The target is probable phospholipase A2 homolog 1 from Mesangiospermae.

Target sequence: MPPRSPLLALVFLAAGVLSSATSPPPPPCSRSCAALNCDSVGIRYGKYCGVGWSGCDGEEPCDDLDACCRDHDHCVDKKGLMSVKCHEKFKNCMRKVKKAGKIGFSRKCPYEMAMATMTSGMDMAIMLSQLGTQKLEL

Starting nanobody, numbered sequentially like the target: QVQLQESGGGLVQAGGSLRLSCKASGITISDYIMTWYRQAPGKERELVALISAKSVTFTVDSVKGRFTISRDNVQNTVYLEMNNLKPEDTAVYYCNALHEYSDDDYWGQGTQVTVSS

A model of the two together, with the target as the first chain:
């Protein structure tokens, strides 16, 4: 099993890339709602969505989608980055948010686009977790 | 100054097709998130389709398979191809440009699409 820190980066690379073009370096934790790179694995959404992007202790999520990301971060912290259950739970959370019909905090990253990007990242993470498990069995 | 000019709206029978255009001046659309919105009478403005600066596209479920967003960076123009039009697609359609890293937020004046049954 690879180190948890590199696997955490790989899963978030599938959901978003840790990058900042010419922007200032990000703070150690977030108190502000981000809406960056909505169309790529480098997505930073709300306070909790994105690789290396997490809210400061006690920060309320920016919206219901951001809350899904907070819960996913907690799930992965407990069960590990290879947990298909955590990733499926996150996809279910996003599906419920979409059905509720609310609008997210940012027009730069509408729920529909943010969810499509993050669903694609989770599908990749699930596939990699399953392929890695099968190859290890041989 | 920045201007987004929609065109291509009009009256069409159900099942018909239209192509909306949004020609931009004062900005380079390849740097922007380009979005089509629509607003029917008595309803809130709603997202229809989006194309990102990296040309990733999205359409909402109600128009998926019928509407396609695209852009021509040489002509500095965004398009919305609308096929199999339904009366519920009747609305004023607006082009919007957002910049990911600034507060730039530009709107066109809108173009009316009316779908008769």
């Amino acid at each position: 099993m690879p180190p948890r820190s590199p696997l955490l980066a790989l899963v978030f690379l599938a959901a978003g890339v840790l990058s900042s073009a010419t922007s200032p370096p990000p703070p150690p934790c977030s108190r502000s709602c981000a809406a960056l790179n909505c169309d790529s694995v480098g997505i930073r959404y709300g306070k909790y969505c994105g690789v290396g992007w997490s809210g400061c202790d006690g920060e309320e999520p920016c919206d219901d989608l951001d809350a899904c990301c907070r819960d996913h971060d907690h799930c992965v912290d407990k069960k590990g980055l290879m947990s298909v259950k955590c990733h499926e739970k996150f996809k279910n959370c996003m599906r419920k948010v979409k059905k509720a019909g609310k609008i997210g905090f940012s027009r730069k990253c509408p729920y529909e686009m943010a969810m499509a990007t993050m669903t694609s990242g989770m599908d990749m993470a699930i596939m990699l977790s399953q392929l890695g498990t099968q190859k290890l069995e041989l | 100054q920045v201007q987004l000019q929609e065109s291509g709206g009009g009256l069409v029978q159900a099942g018909g097709s239209l192509r909306l255009s949004c020609k931009a001046s004062g900005i380079t659309i390849s740097d922007y998130i380009m979005t089509w919105y629509r607003q029917a009478p008595g309803k809130e403005r709603e997202l229809v389709a989006l194309i990102s600066a990296k040309s990733v596209t999205f359409t909402v479920d109600s128009v998926k398979g019928r509407f396609t967003i695209s852009r021509d960076n040489v002509q500095n123009t965004v398009y919305l191809e609308m096929n199999n039009l339904k009366p519920e697609d009747t609305a004023v359609y607006y082009c919007n440009a957002l910049h990911e890293y600034s507060d730039d937020d530009y709107w066109g004046q809108g173009t009316q699409v009316t779908v008769s049954s």

All structures and binding effects here are computational predictions, with no experimental measurement behind them.

## Mutant 1

The starting nanobody, the first template, receives leucine in place of Ser52 and threonine in place of Val56 in CDR2, plus proline in place of Asp105 in CDR3. Ser52 hydrogen-bonds to target Asp39, Val56 rests against target Asp39 and Met113, and Asp105 forms a salt bridge with target Arg107.

Predicted binding is greatly reduced, and the template stays. No reliable complex emerges. Losing both a hydroxyl and a charge could explain this, but the three effects cannot be separated.

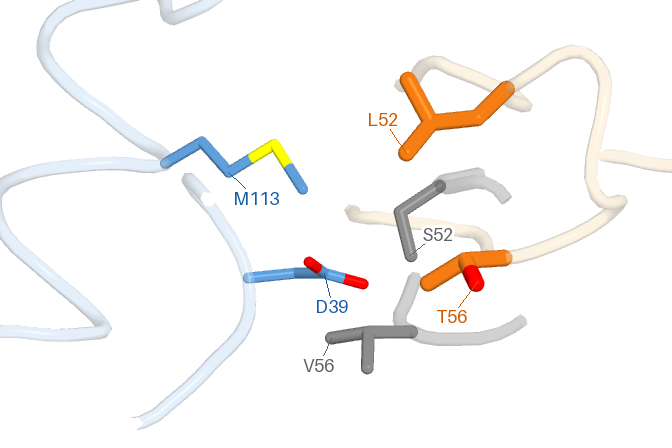
Leu52 and Thr56 near target Asp39 and Met113, with old side chains gray, new ones orange and target residues blue. These views use one predicted model apiece and draw its polar contacts as dashes; a bond that most other predictions lack is treated as absent in the text.

## Mutant 2

Tyrosine goes in place of Phe58, a CDR2 residue lying against target Glu112 and Met113.

Predicted binding is essentially unchanged, so Phe58 stays. Tyrosine keeps both contacts and reaches target Ala116, but its hydroxyl finds no hydrogen-bonding partner, which may be why it adds little.

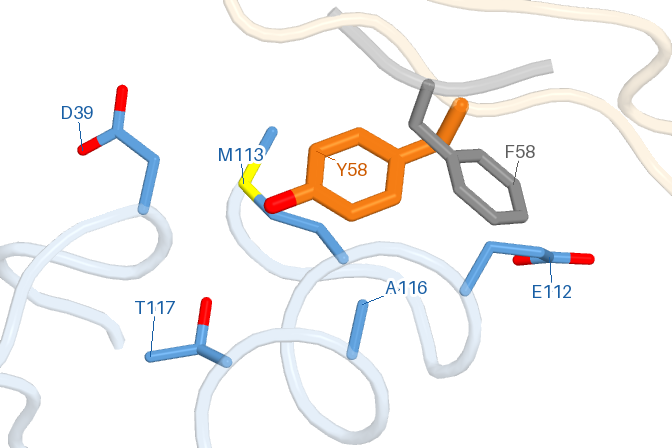
Tyrosine in place of Phe58, with target Asp39, Glu112, Met113, Ala116 and Thr117.

## Mutant 3

The only substitution is asparagine in place of Asp105, the salt-bridge partner of target Arg107.

Computed binding goes down sharply, and aspartate is retained. The mutant cannot be placed on the target with confidence. Asparagine is about the same size as aspartate but neutral, so the negative charge is probably what matters here.

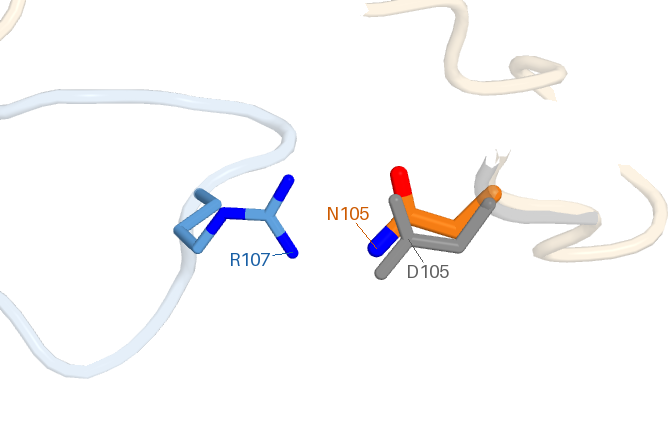
Asparagine in place of Asp105, overlaid on the template's pose beside target Arg107.

## Mutant 4

This mutant has tryptophan in place of Leu98, which sits in CDR3 against target Arg107 and Lys108.

The modelled interface deteriorates severely, leaving no dependable pose, and the template stands. Leucine can nestle against the hydrocarbon stems of these basic residues, whereas a large, rigid indole probably fits poorly.

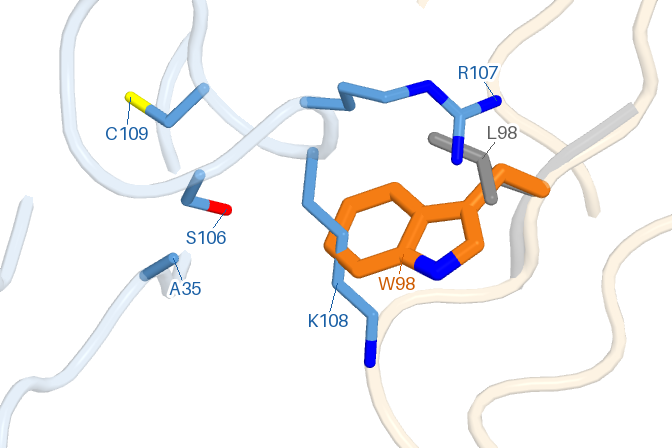
Tryptophan in place of Leu98, overlaid on the template's pose with target Ala35, Ser106, Arg107, Lys108 and Cys109.

## Mutant 5

Lysine is put in place of Ser102, a CDR3 residue whose backbone hydrogen-bonds to target Lys108.

The mutant is a poorer predicted binder and is dropped. That bond survives and binder Phe58 gains contact with target Ala116. However, binder His99 loses its backbone bond to Lys108, and binder Glu100 leaves target Leu36. A long, positive side chain near a basic target loop may unsettle CDR3.

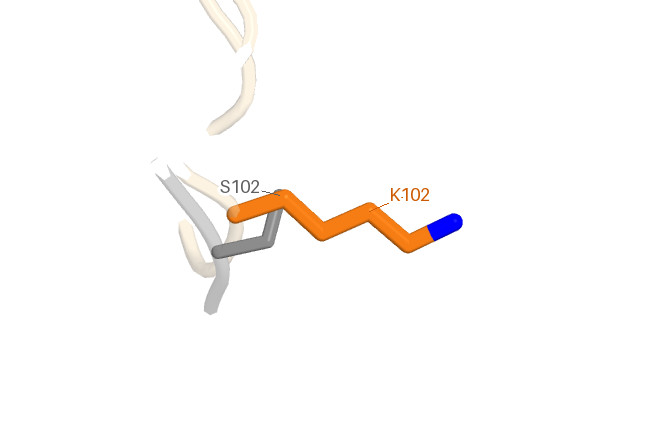
Lysine in place of Ser102, with no target residue near enough to draw.

## Mutant 6

In CDR2, arginine goes in place of Lys54, which forms a salt bridge with target Asp39.

Predicted binding is improved, and this mutant becomes the template. Arg54 keeps the salt bridge and also packs against Asp39, although binder Glu100 loses contact with target Leu36. The broad guanidinium group plausibly engages the carboxylate more fully than lysine's amine does.

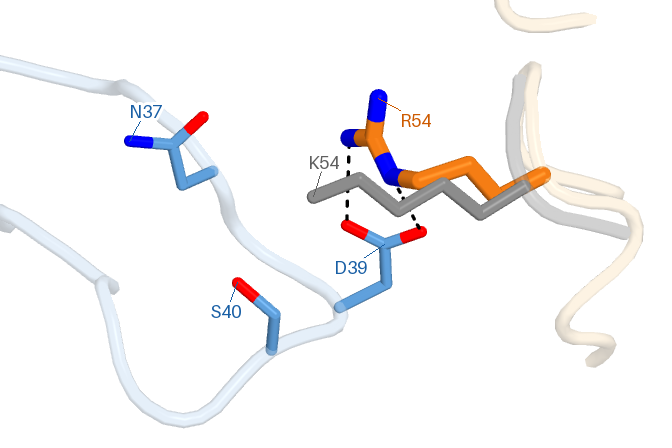
Arginine in place of Lys54, with target Asn37, Asp39 and Ser40.

## Mutant 7

Three substitutions come together: glycine in place of Val56, isoleucine in place of Leu98 and aspartate in place of Glu100. In this template, Val56 touches target Asp39, and Leu98 lies against target Arg107 and Lys108. Glu100 hydrogen-bonds to the backbone of target Asn37 and, through its own backbone, to Lys108.

The modelled interaction gets much weaker, and none is kept. No trustworthy pose is found. Glycine removes packing surface, isoleucine moves a branch toward the backbone and aspartate shortens the reach, so any of them could contribute.

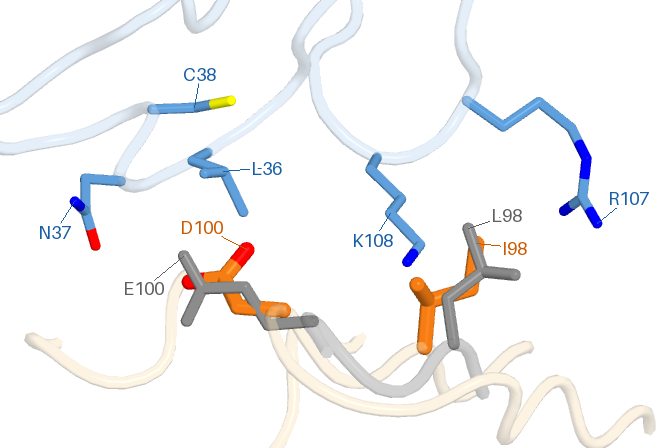
Asp100 and Ile98, with target Leu36, Asn37, Cys38, Arg107 and Lys108.

## Mutant 8

Here tryptophan goes in place of Ser52, leucine in place of Asn96 and tryptophan in place of Leu98. Ser52 hydrogen-bonds to target Asp39, Asn96 in CDR3 hydrogen-bonds to target Arg107, and Leu98 contacts target Arg107 and Lys108.

Computed binding falls steeply, with no credible complex, so the template holds. Trp98 alone had a similarly large effect in mutant 4. This result therefore says little about the other two substitutions, though both remove hydrogen-bonding groups.

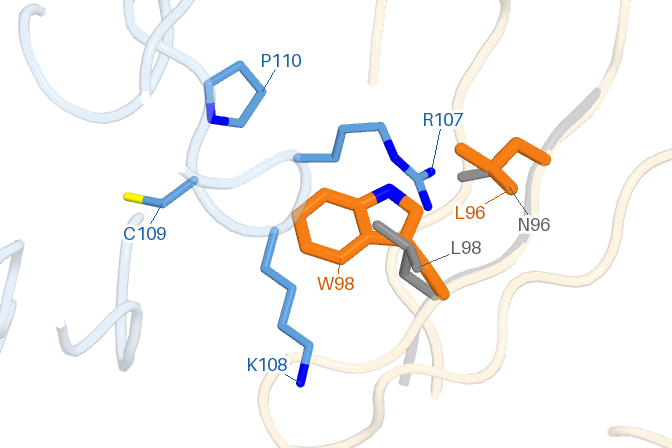
Trp98 and Leu96, overlaid on the template's pose with target Arg107, Lys108, Cys109 and Pro110.

## Mutant 9

Arginine is tried in place of Phe58, which in this template contacts target Glu112, Met113 and Ala116.

The modelled interface improves, and Arg58 joins Arg54 in the template. It touches the same three residues, while binder Leu47 in the framework gains contact with Glu112. A positive charge near that glutamate may help, although no salt bridge appears. An aromatic ring is evidently not required here.

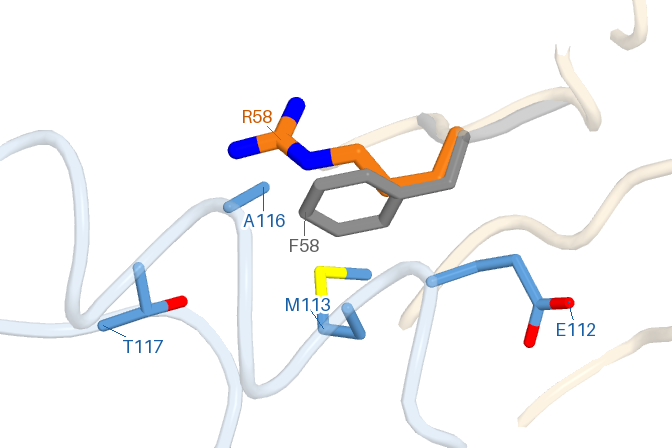
Arginine in place of Phe58, with target Glu112, Met113, Ala116 and Thr117.

## Mutant 10

Threonine takes the place of Glu100, whose side chain bonds to the backbone of target Asn37 and whose backbone bonds to target Lys108.

Predicted binding is reduced, so glutamate stays. Thr100 keeps only the Lys108 bond, and binder Tyr101 loses contact with target Leu36. Threonine is probably too short to reach Asn37, and it also gives up a negative charge near the basic loop.

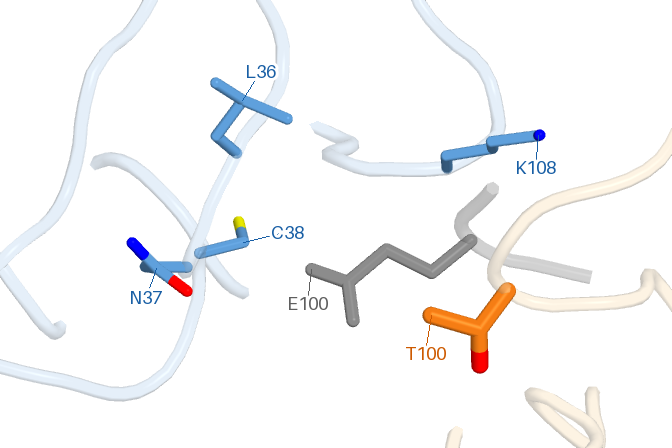
Threonine in place of Glu100, with target Leu36, Asn37, Cys38 and Lys108.

## Mutant 11

This mutant combines tyrosine in place of Leu50, threonine in place of Arg58 and threonine in place of Tyr101. Leu50 in CDR2 contacts target Pro110 and Met113, Arg58 contacts target Glu112, Met113 and Ala116, and Tyr101 in CDR3 rests on target Leu36.

It is a better predicted binder, and all three substitutions enter the template. Tyr50 keeps leucine's contacts and adds a hydrogen bond to the backbone of target Lys108. Thr58 gives up Ala116 but bonds to the backbone of Glu112, while Thr101 only grazes Lys108. The two new bonds to the target's main chain are a plausible source of the gain, but no substitution can be credited alone.

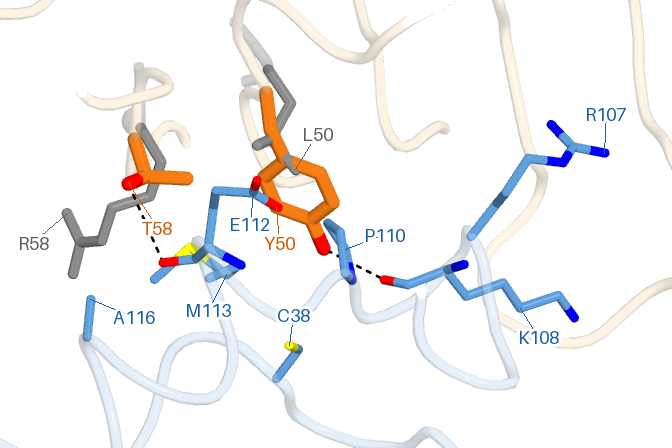
Tyr50 and Thr58, with target Cys38, Arg107, Lys108, Pro110, Glu112, Met113 and Ala116.

## Mutant 12

CDR2 receives isoleucine in place of Tyr50, histidine in place of Ser52 and tyrosine in place of Arg54. Tyr50 bonds to the backbone of target Lys108 and covers target Pro110 and Met113. Ser52 bonds to target Asp39, which Arg54 now touches only lightly.

Computed binding drops heavily, and the template is kept. The pose becomes uncertain. Isoleucine cannot make tyrosine's hydrogen bond, histidine may crowd Asp39, and Tyr54 removes a positive charge near it, but their individual effects are unknown.

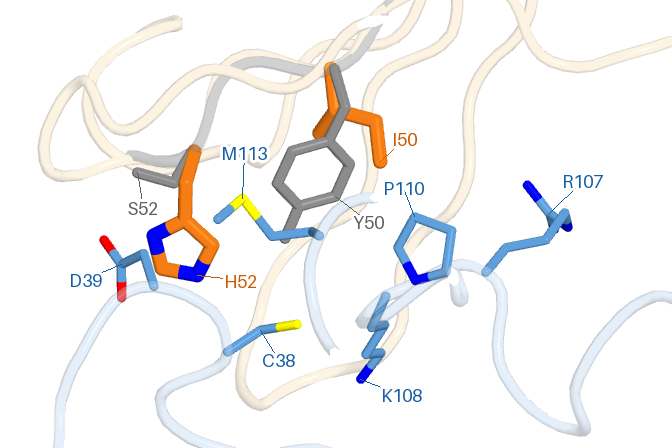
Ile50 and His52, overlaid on the template's pose with target Cys38, Asp39, Arg107, Lys108, Pro110 and Met113.

## Mutant 13

Glutamate goes in place of Leu98, still lying against target Arg107 and Lys108.

The modelled interaction gets far weaker, with no convincing pose, and leucine remains. Although glutamate complements the charge of both residues, this position probably meets their nonpolar stems, where burying a carboxylate is costly. Together with the tryptophan result, this suggests that both shape and hydrophobicity matter.

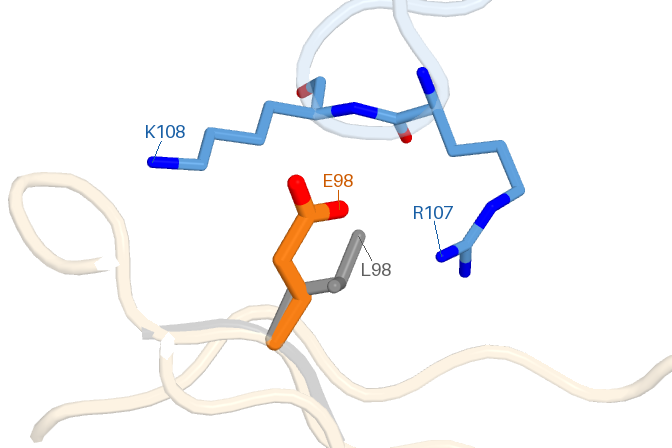
Glutamate in place of Leu98, overlaid on the template's pose with target Arg107 and Lys108.

## Mutant 14

The substitutions are leucine in place of Tyr50, threonine in place of Val56 and leucine in place of Thr58. Tyr50 and Thr58 bond to the backbones of target Lys108 and Glu112, respectively, and Val56 contacts target Asp39. All three touch target Met113, and Tyr50 also covers target Pro110.

The modelled interface deteriorates, and the mutant is set aside. Both backbone bonds disappear and Leu50 touches only Pro110, while Thr56 gains a hydrogen bond to Asp39. Binder Leu47 and Val60 lose contact with Glu112, and binder Ser52 no longer packs against Asp39. This is consistent with the hydroxyls at 50 and 58 being useful, without isolating either.

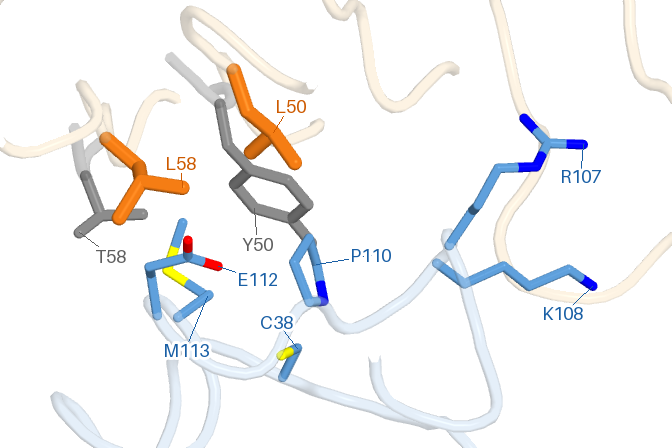
Leu50 and Leu58, with target Cys38, Arg107, Lys108, Pro110, Glu112 and Met113.

## Mutant 15

Alanine is put in place of Ser102, which bonds through its backbone to target Lys108.

Computed binding stays about level, and serine is retained. Ala102 makes the same bond, so the hydroxyl seems dispensable. Either small residue appears to suit this position better than lysine did.

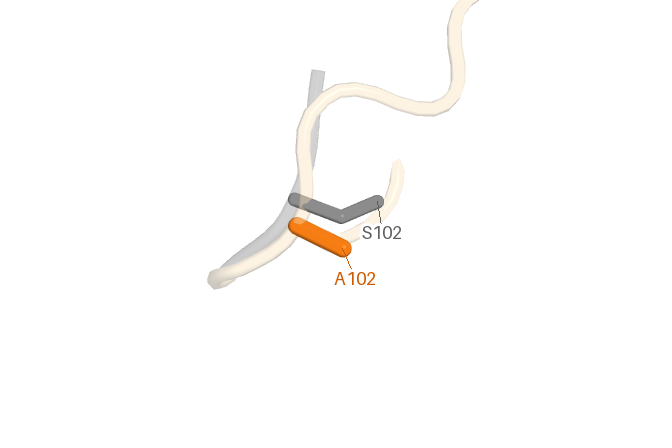
Alanine in place of Ser102, with no target residue near enough to draw.

## What the predictions favor

The best design is mutant 11, which differs from the start by Tyr50, Arg54, Thr58 and Thr101. Its predicted binding is greatly improved, and its interface is modelled with confidence.

Final sequence: QVQLQESGGGLVQAGGSLRLSCKASGITISDYIMTWYRQAPGKERELVAYISARSVTTTVDSVKGRFTISRDNVQNTVYLEMNNLKPEDTAVYYCNALHETSDDDYWGQGTQVTVSS

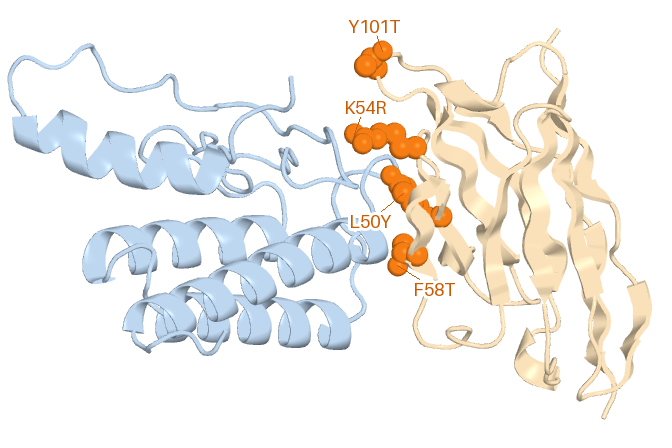
The whole final complex, with the target pale blue, the binder pale orange and side chains that differ from the start as orange spheres.

At the target's Arg107–Lys108 loop, the predictions favor a negative charge at binder position 105 and leucine at 98, where single substitutions cause the largest computed losses. Binder Asn96 bonds to Arg107, while binder Ile33 packs against Lys108 and the backbones of His99 and Ser102 bond to it. Position 102 does best with a small residue.

Around target Pro110, Glu112 and Met113, the favored combination is Tyr50 and Thr58, which pair packing with hydrogen bonds to the target's main chain. The binder's framework adds Leu47 and Val60 against Glu112, and Asp61 in a salt bridge with target Lys98, though none of these was varied.

Target Asp39 is met by binder Ser52 and Val56, which were changed only in combinations. Arginine is favored over lysine at 54, and glutamate over threonine at 100, although neither makes a substantial contact in the final model.

The predictions argue against neutralizing Asp105, placing a bulky or charged residue at 98, putting lysine at 102, and exchanging the hydroxyl-bearing pair at 50 and 58 for purely nonpolar side chains.